Mutating an antibody Fv against a DUF2188 protein

The target is a DUF2188 domain-containing protein from Burkholderiaceae: MTTIYFVKTGAHYLCPGEDGDVGITPSIEEAGHFLSYEEAERAAREHADPGYQIITTILEQGPLGKA

The starting Fv, numbered sequentially along each of its heavy (H:) and light (L:) chains, is: VH: QVQLVQSGAEVKKPGSSVKVSCKASGGSLSNSAISWVRQAPGQGLEWMGWIIANNGKTNYAQKFQGRVIITADESSNTAYMELNSLKSEDTAVYYCAKGPSINFGGRPYYYLRVLDIWGQGTMVTVSS VL: DIVLTQTPLSLPVSLGDQASISCRSSQSLVNSFGNTNLHWYLQKPGQSPKLLIYKVSRRASGVPDRFSGSGSGTDFTLKISRVEAEDLGVYFCSQVGKGGLHTFGAGTKLELK

The two are predicted to dock like this:
């Protein structure tokens, strides 16, 4: 089990984009996760809208990740 | 914070080559993509290409394809730009610049979309 | 190839004036993620360019709120609500497209009348 973090911005999550861009997706399954709160917060300050949320969860091959 | 320090000014003859260095301090180039941008005297900015220092992948502006070689040496924390077959039109200040990086799932993701840290510039003069 | 056209090329102002600089793109800059990688840089005399505004409207760290960016698609604007002496210099818009390719506008010189 691993504690992971997502950046939520509005109804979307930050994710890896293409060609060196940071994307957003409504699907948490496609969202990029972070292994530390500090990394998630740094990404949120640079790429998310004001009022973003840092979502903490457990990665155990459940609905948030693929089996 | 990362700082980028470039090599000193150079005077070159037409037909020769120049290699400008860009050394990072206060952080590692291995987490970054480095772009090179030039500015002729009294002119605007012209992007030349980028390198991902970690794996050596490059992409060049079409205008410079075949004349520019961008490299990086992780052990010296230094990126390089070499411009071949110099012409008087290549007289310019050459900047290195970098964008931020992001770790998704503990792996670096090289953000290529903005240049937030710039070197001081290197004047290259091409004249006979 | 994407072309960015800045107007005006020179903008004479008095201190305290409002200033407005236009950047027009030959193609829409909205990518498949809905991002618009349109940025503004300020180059003061004798200095390297510095990031001012990124992604149309986001101010870089330390940039005062008298600077604002706006626009969508192909039309973008940088506004300065009250020009100060430290704001003088050349403003460049830039875009970043597929392959991480950067394009710059020709620049707008903000200078005293």
């Amino acid at each position: 089990m691993t504690t992971i973090y997502f950046v939520k911005t509005g109804a979307h999550y930050l994710c890896p984009g293409e060609d060196g861009d940071v994307g957003i997706t409504p699907s948490i399954e496609e969202a990029g996760h972070f292994l530390s709160y500090e990394e998630a917060e740094r990404a949120a300050r640079e790429h998310a809208d004001p009022g973003y949320q840092i979502i903490t969860t457990i990665l155990e091959q459940g609905p948030l990740g693929k089996a | 914070q990362v700082q980028l320090v470039q090599s000193g000014a150079e005077v070159k003859k037409p037909g020769s080559s120049v290699k400008v260095s860009c050394k990072a301090s206060g952080g590692s180039l291995s987490n970054s993509a480095i772009s090179w941008v030039r500015q002729a005297p009294g002119q605007g900015l012209e992007w030349m290409g980028w390198i991902i220092a970690n794996n050596g992948k490059t992409n060049y502006a079409q205008k410079f394809q075949g004349r520019v070689i961008i490299t990086a040496d992780e052990s010296s924390n230094t990126a390089y730009m070499e411009l071949n077959s110099l012409k008087s039109e290549d007289t310019a200040v050459y900047y290195c610049a970098k964008g931020p990086s992001i770790n998704f799932g503990g792996r670096p993701y090289y953000y290529l979309r903005v240049l937030d840290i710039w070197g001081q510039g290197t004047m290259v003069t091409v004249s006979s | 190839d994407i072309v960015l056209t800045q107007t005006p090329l020179s903008l004479p102002v008095s201190l305290g004036d409002q200033a407005s600089i236009s950047c027009r793109s030959s193609q829409s800059l909205v990518n498949s993620f809905g991002n618009t990688n349109l940025h503004w840089y300020l180059q003061k005399p004798g200095q390297s360019p510095k990031l001012l505004i990124y992604k149309v409207s986001r101010r870089a760290s330390g940039v005062p709120d008298r600077f604002s960016g706006s626009g969508s698609g192909t039309d973008f604007t940088l506004k300065i609500s009250r020009v100060e002496a430290e704001d003088l210099g050349v403003y460049f818009c830039s875009q970043v497209g597929k392959g991480g390719l950067h394009t710059f506008g020709a620049g707008t010189k903000l200078e005293l009348k």

All structures and effects on binding here are computed, not measured, and each outcome reflects how a prediction scores the interface.

Problem 1. What does H:L112P, in CDR-H3, do to predicted binding?

Solution. It is reduced, and the starting design remains the reference. H:L112 lies against target G20, and their backbones share a hydrogen bond. Proline lacks an amide hydrogen and restricts the backbone, so it may disrupt this pairing. The variant has no reliable modelled pose, leaving its contacts unknown.

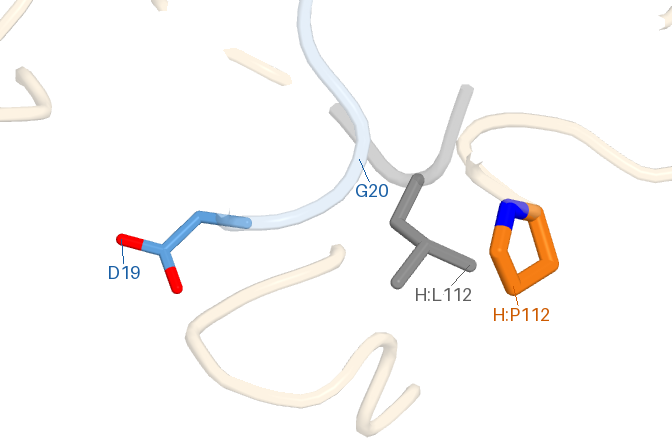
H:L112P is shown with target D19 and G20, with the old side chain gray, the new one orange and the target residues blue. Throughout, dashed lines are the polar contacts of just the one model drawn; only those that persist from model to model count as bonds in the text.

Problem 2. How does L:R58I, in CDR-L2, compare with the reference?

Solution. It scores below it. L:R58 forms a salt bridge with target D49, rests against H47 and hydrogen-bonds to the backbone of H47 and A48. The variant cannot be placed with confidence, but isoleucine's lack of charge and side-chain donors is a likely cause.

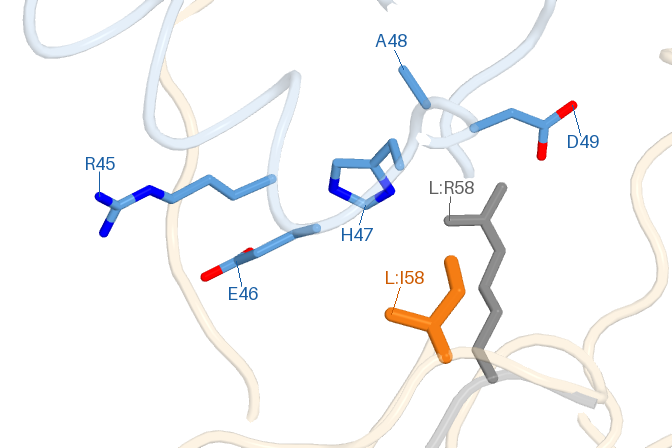
L:R58I is shown with target R45 through D49.

Problem 3. Is H:I102T, in CDR-H3, favorable or unfavorable?

Solution. It is computed to be unfavorable. H:I102 sits against target V22, F34 and H47. The smaller, more polar threonine probably suits this largely nonpolar patch less well, although its own contacts are uncertain.

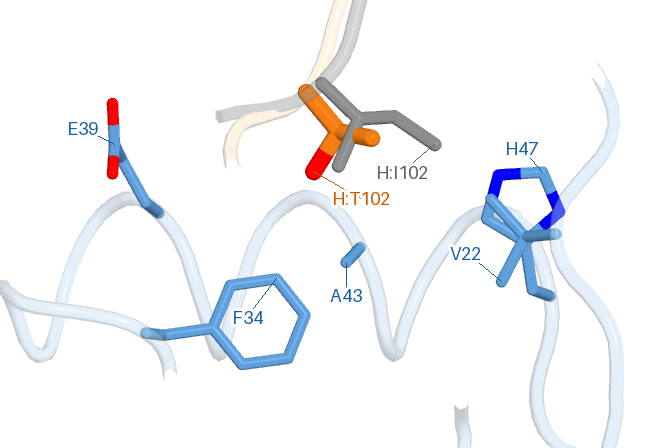
H:I102T appears with target V22, F34, E39, A43 and H47.

Problem 4. How does L:N37K, in CDR-L1, fare?

Solution. It is inferior by the score. L:N37 hydrogen-bonds to target D21. Lysine might seem a natural partner for aspartate, yet no dependable pose emerges. It may be too long for this site, or its charge too costly to bury.

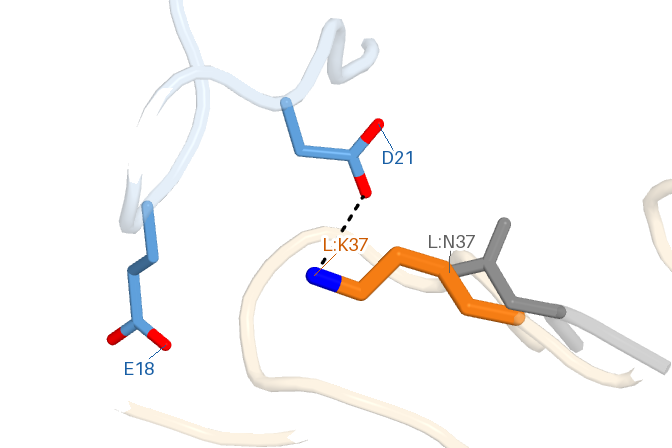
L:N37K is shown with target E18 and D21.

Problem 5. What follows from L:K98R, in CDR-L3?

Solution. Predicted binding is reduced. L:K98 only grazes target D19, and arginine preserves its charge. With the variant's placement uncertain, the contacts do not explain the loss.

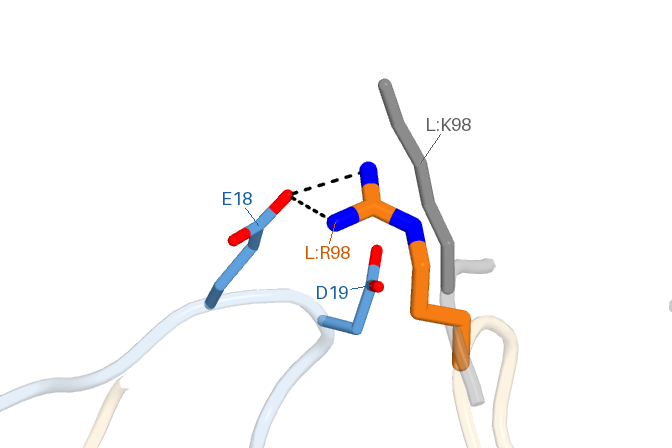
L:K98R appears with target E18 and D19.

Problem 6. How do H:I102L and H:G106E in CDR-H3 score together with L:F33W and L:N37L in CDR-L1?

Solution. The variant scores below the reference and has no trustworthy pose. Leucine cannot replace the side-chain hydrogen bond from L:N37 to target D21. The other mutations reshape the nonpolar H:I102, add charge near target L35 and enlarge the L:F33 ring that covers target G17, E18 and G23. Their effects cannot be separated.

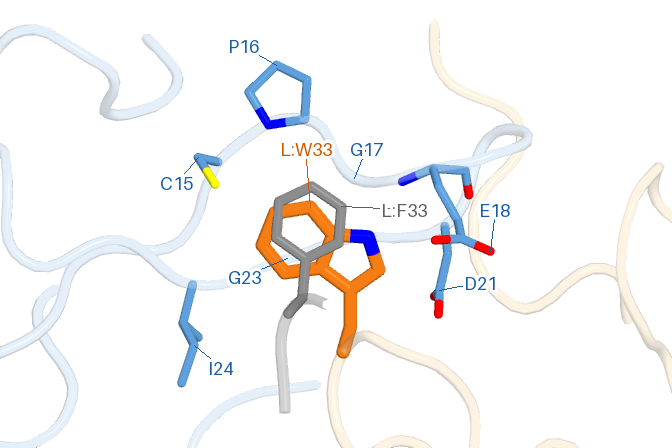
L:F33W is shown with target C15 through E18, D21, G23 and I24.

Problem 7. What happens when H:N103V, H:G106F and H:Y111K in CDR-H3 accompany L:N37L?

Solution. The combination is computed to be unfavorable. It removes side chains that hydrogen-bond to target E39 (H:N103) and D21 (L:N37), along with the H:Y111 ring that lies on target D21, V22 and H47. It also puts bulk on a flexible glycine. Any of these could matter, and the new contacts are unresolved.

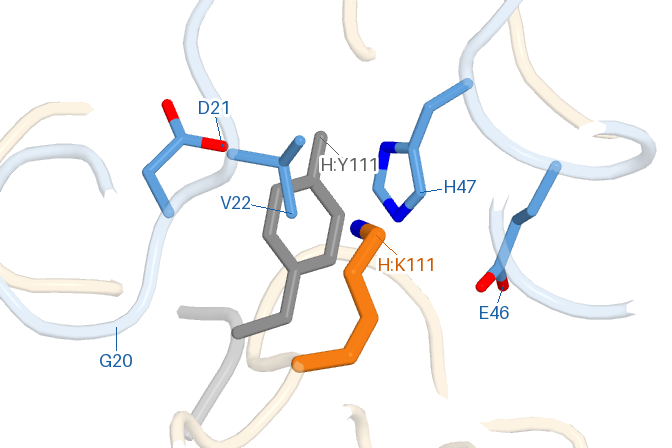
H:Y111K appears with target G20, D21, V22, E46 and H47.

Problem 8. Where does L:G100R, in CDR-L3, stand against the reference?

Solution. It scores below it. L:G100 only brushes target D19, and the variant gives no convincing pose to support a salt bridge there. Perhaps the loop needs glycine's small size or flexibility.

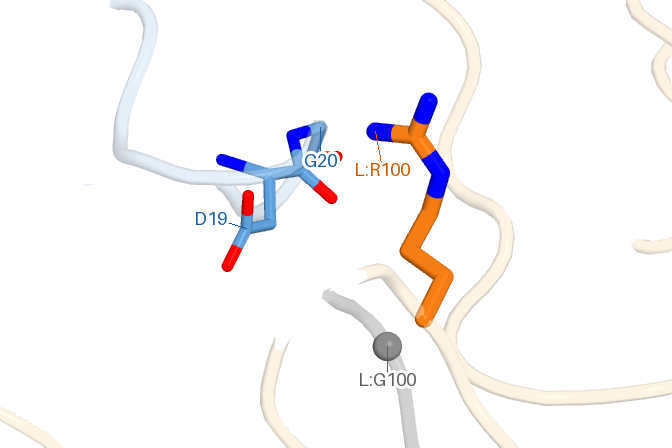
L:G100R is shown with target D19 and G20.

Problem 9. What does L:N37H, in CDR-L1, do?

Solution. Predicted binding is improved, and this variant becomes the reference. Histidine keeps the hydrogen bond to target D21 and also packs against it. Elsewhere, L:F33 gains contact with target D21 and L:R58 bonds to the target E46 backbone, while H:I102 loses target V22. A compact polar ring seems to fit around the aspartate better than asparagine or lysine.

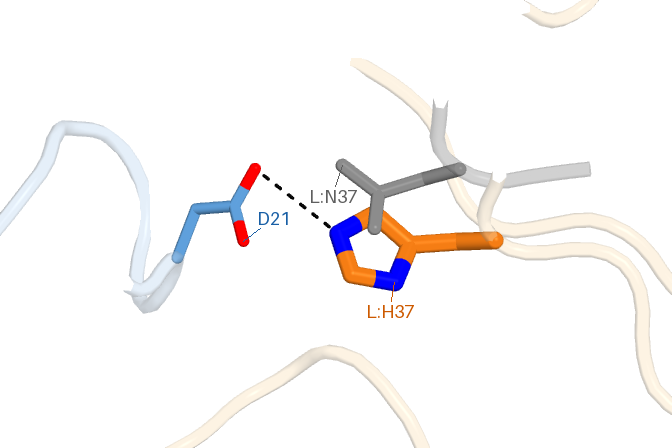
L:N37H appears with target D21.

Problem 10. How do H:N103L, H:G105L and H:Y110S in CDR-H3 fare alongside L:K98A in CDR-L3?

Solution. The variant scores far below the reference. Beforehand, H:N103 hydrogen-bonds to target E39 and H:G105 pairs backbones with target H33, while H:Y110 and L:K98 skim target G20 and D19, respectively. Without a credible new pose, no single mutation can be blamed.

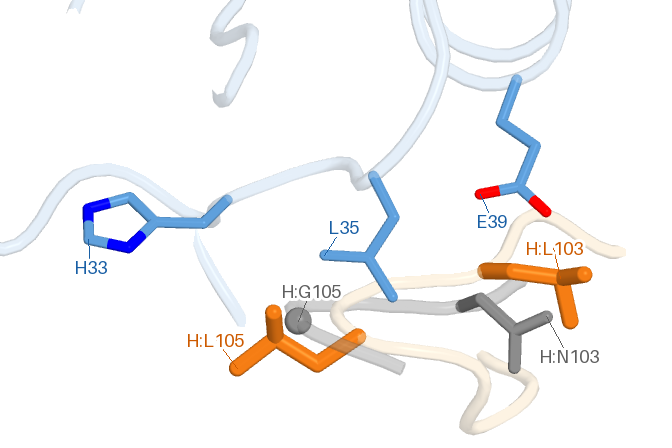
H:G105L and H:N103L are shown with target H33, L35 and E39.

Problem 11. Is H:Y109F, in CDR-H3, favorable or unfavorable?

Solution. It is computed to be favorable and joins the reference. Tyrosine's hydrogen bonds to the backbone of target G17 and D21 disappear, but the ring keeps its contacts with P16, G20 and D21 and adds V22. H:R107 also settles against target P16, while H:R113 loses its bond to the target E18 backbone. Nonpolar packing apparently outweighs the hydroxyl here.

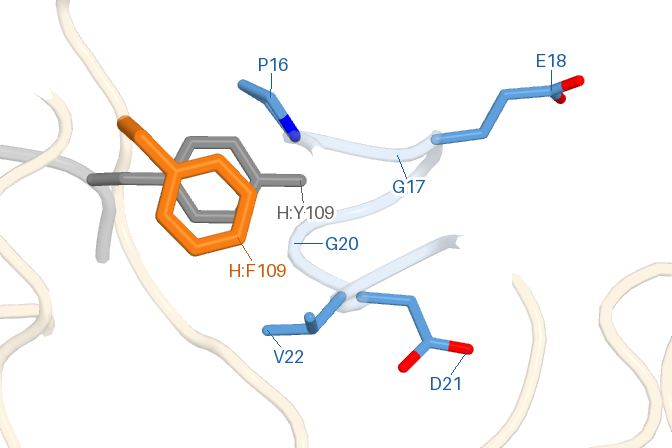
H:Y109F appears with target P16 through E18 and G20 through V22.

Problem 12. What is the effect of H:Y110L, in CDR-H3?

Solution. Predicted binding is greatly reduced. Both residues scarcely reach target G20, so direct contact does not explain it. H:R107 loses target P16 and H:F109 loses target V22, although H:Y111 gains packing and H:R113 a salt bridge with target D21. The tyrosine may support the loop's shape.

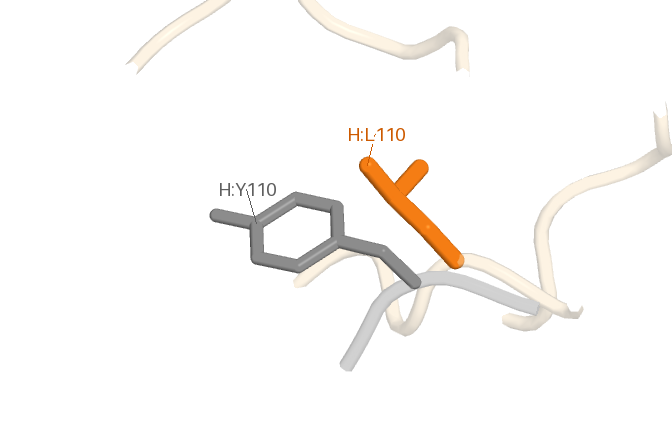
H:Y110L is shown with no target residue near enough to draw.

Problem 13. How do H:F104R, H:R107Y, H:Y110H and H:R113K, all in CDR-H3, score together?

Solution. They are far inferior by the score. In the reference, H:F104 nestles among target C15, P16, V22, G32 and F34. H:R107 touches target P16 and bonds to the A31 backbone, and H:R113 does likewise with target D21 and the D19 backbone. Putting charge in the nonpolar patch and replacing H:Y110 are both plausible causes, but no firm pose distinguishes them.

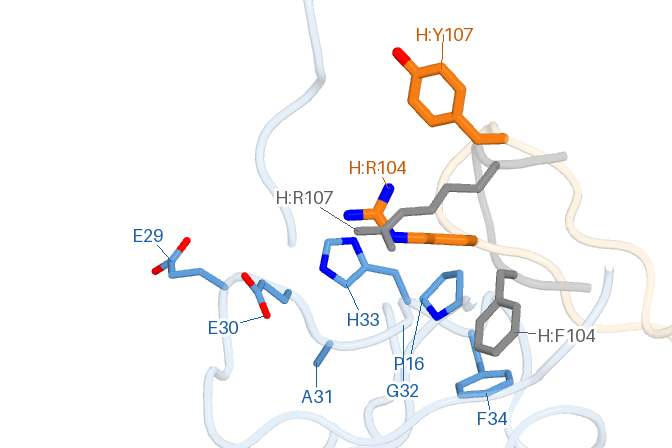
H:F104R and H:R107Y appear with target P16 and E29 through F34.

Problem 14. How does H:G105Y, in CDR-H3, compare with the reference?

Solution. It scores above it and is carried forward. The backbone hydrogen bond with target H33 survives, and the new ring lies against target H33, L35 and L59. This added surface probably explains the gain. Leucine at this position came with other mutations, so that result does not rule out bulk here.

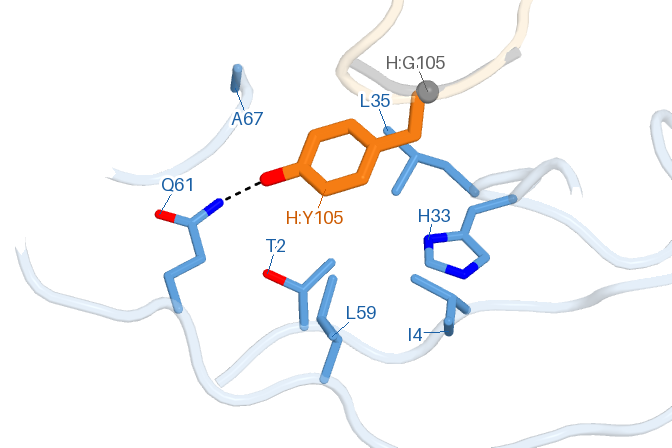
H:G105Y is shown with target residues including H33, L35 and L59.

Problem 15. What results from combining H:A53P in CDR-H2, H:S101D and H:N103R in CDR-H3, and L:F33Y in CDR-L1?

Solution. The variant is superior by the score and becomes the reference. L:Y33 retains packing with target G17, D21 and G23 and adds a hydrogen bond to the E18 backbone, presumably through its hydroxyl. H:R103 rests against target E39 in place of asparagine's hydrogen bond. H:D101 loses serine's faint contact with target R42, and neither H:A53 nor H:P53 steadily meets the target. Meanwhile, H:F104 gains target V22, H:Y105 trades target L35 for P16 and a bond to the A31 backbone, and H:I102 loses target F34 and H47. No mutation can be credited alone.

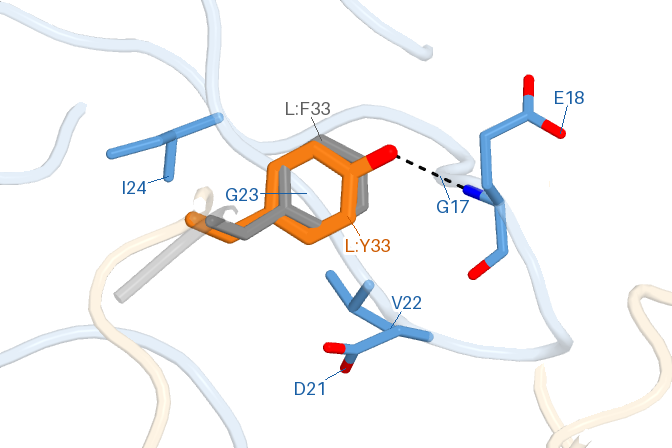
L:F33Y appears with target G17, E18 and D21 through I24.

This variant is the best overall and scores far above the start, with a confidently predicted interface. It carries H:A53P, H:S101D, H:N103R, H:G105Y, H:Y109F, L:F33Y and L:N37H: VH: QVQLVQSGAEVKKPGSSVKVSCKASGGSLSNSAISWVRQAPGQGLEWMGWIIPNNGKTNYAQKFQGRVIITADESSNTAYMELNSLKSEDTAVYYCAKGPDIRFYGRPFYYLRVLDIWGQGTMVTVSS VL: DIVLTQTPLSLPVSLGDQASISCRSSQSLVNSYGNTHLHWYLQKPGQSPKLLIYKVSRRASGVPDRFSGSGSGTDFTLKISRVEAEDLGVYFCSQVGKGGLHTFGAGTKLELK

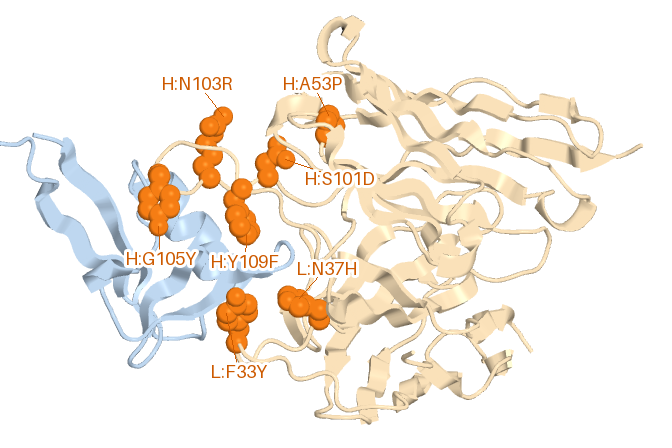
The final complex shows the target in pale blue, the binder in pale orange and the side chains that differ from the start as orange spheres.

The predictions favor aromatic CDR-H3 side chains against this target: H:F104 on the target patch around P16, V22 and F34, H:Y105 beside target H33, H:F109 over target P16 and G20, and H:Y111 against target V22 and H47. They favor compact hydrogen-bonding groups around target D21, supplied by L:N31, L:N35 and L:H37, with the L:Y33 ring alongside. The target's exposed backbone takes hydrogen bonds from the main chain of H:Y105 and H:L112 and from H:R113 and L:R58.

They disfavor proline at H:L112, a nonpolar replacement for L:R58, threonine at H:I102 and especially the loss of H:Y110, despite its marginal contact. Nearby acidic residues are also no sufficient reason to introduce lysine or arginine, since L:N37K, L:K98R and L:G100R each reduce predicted binding.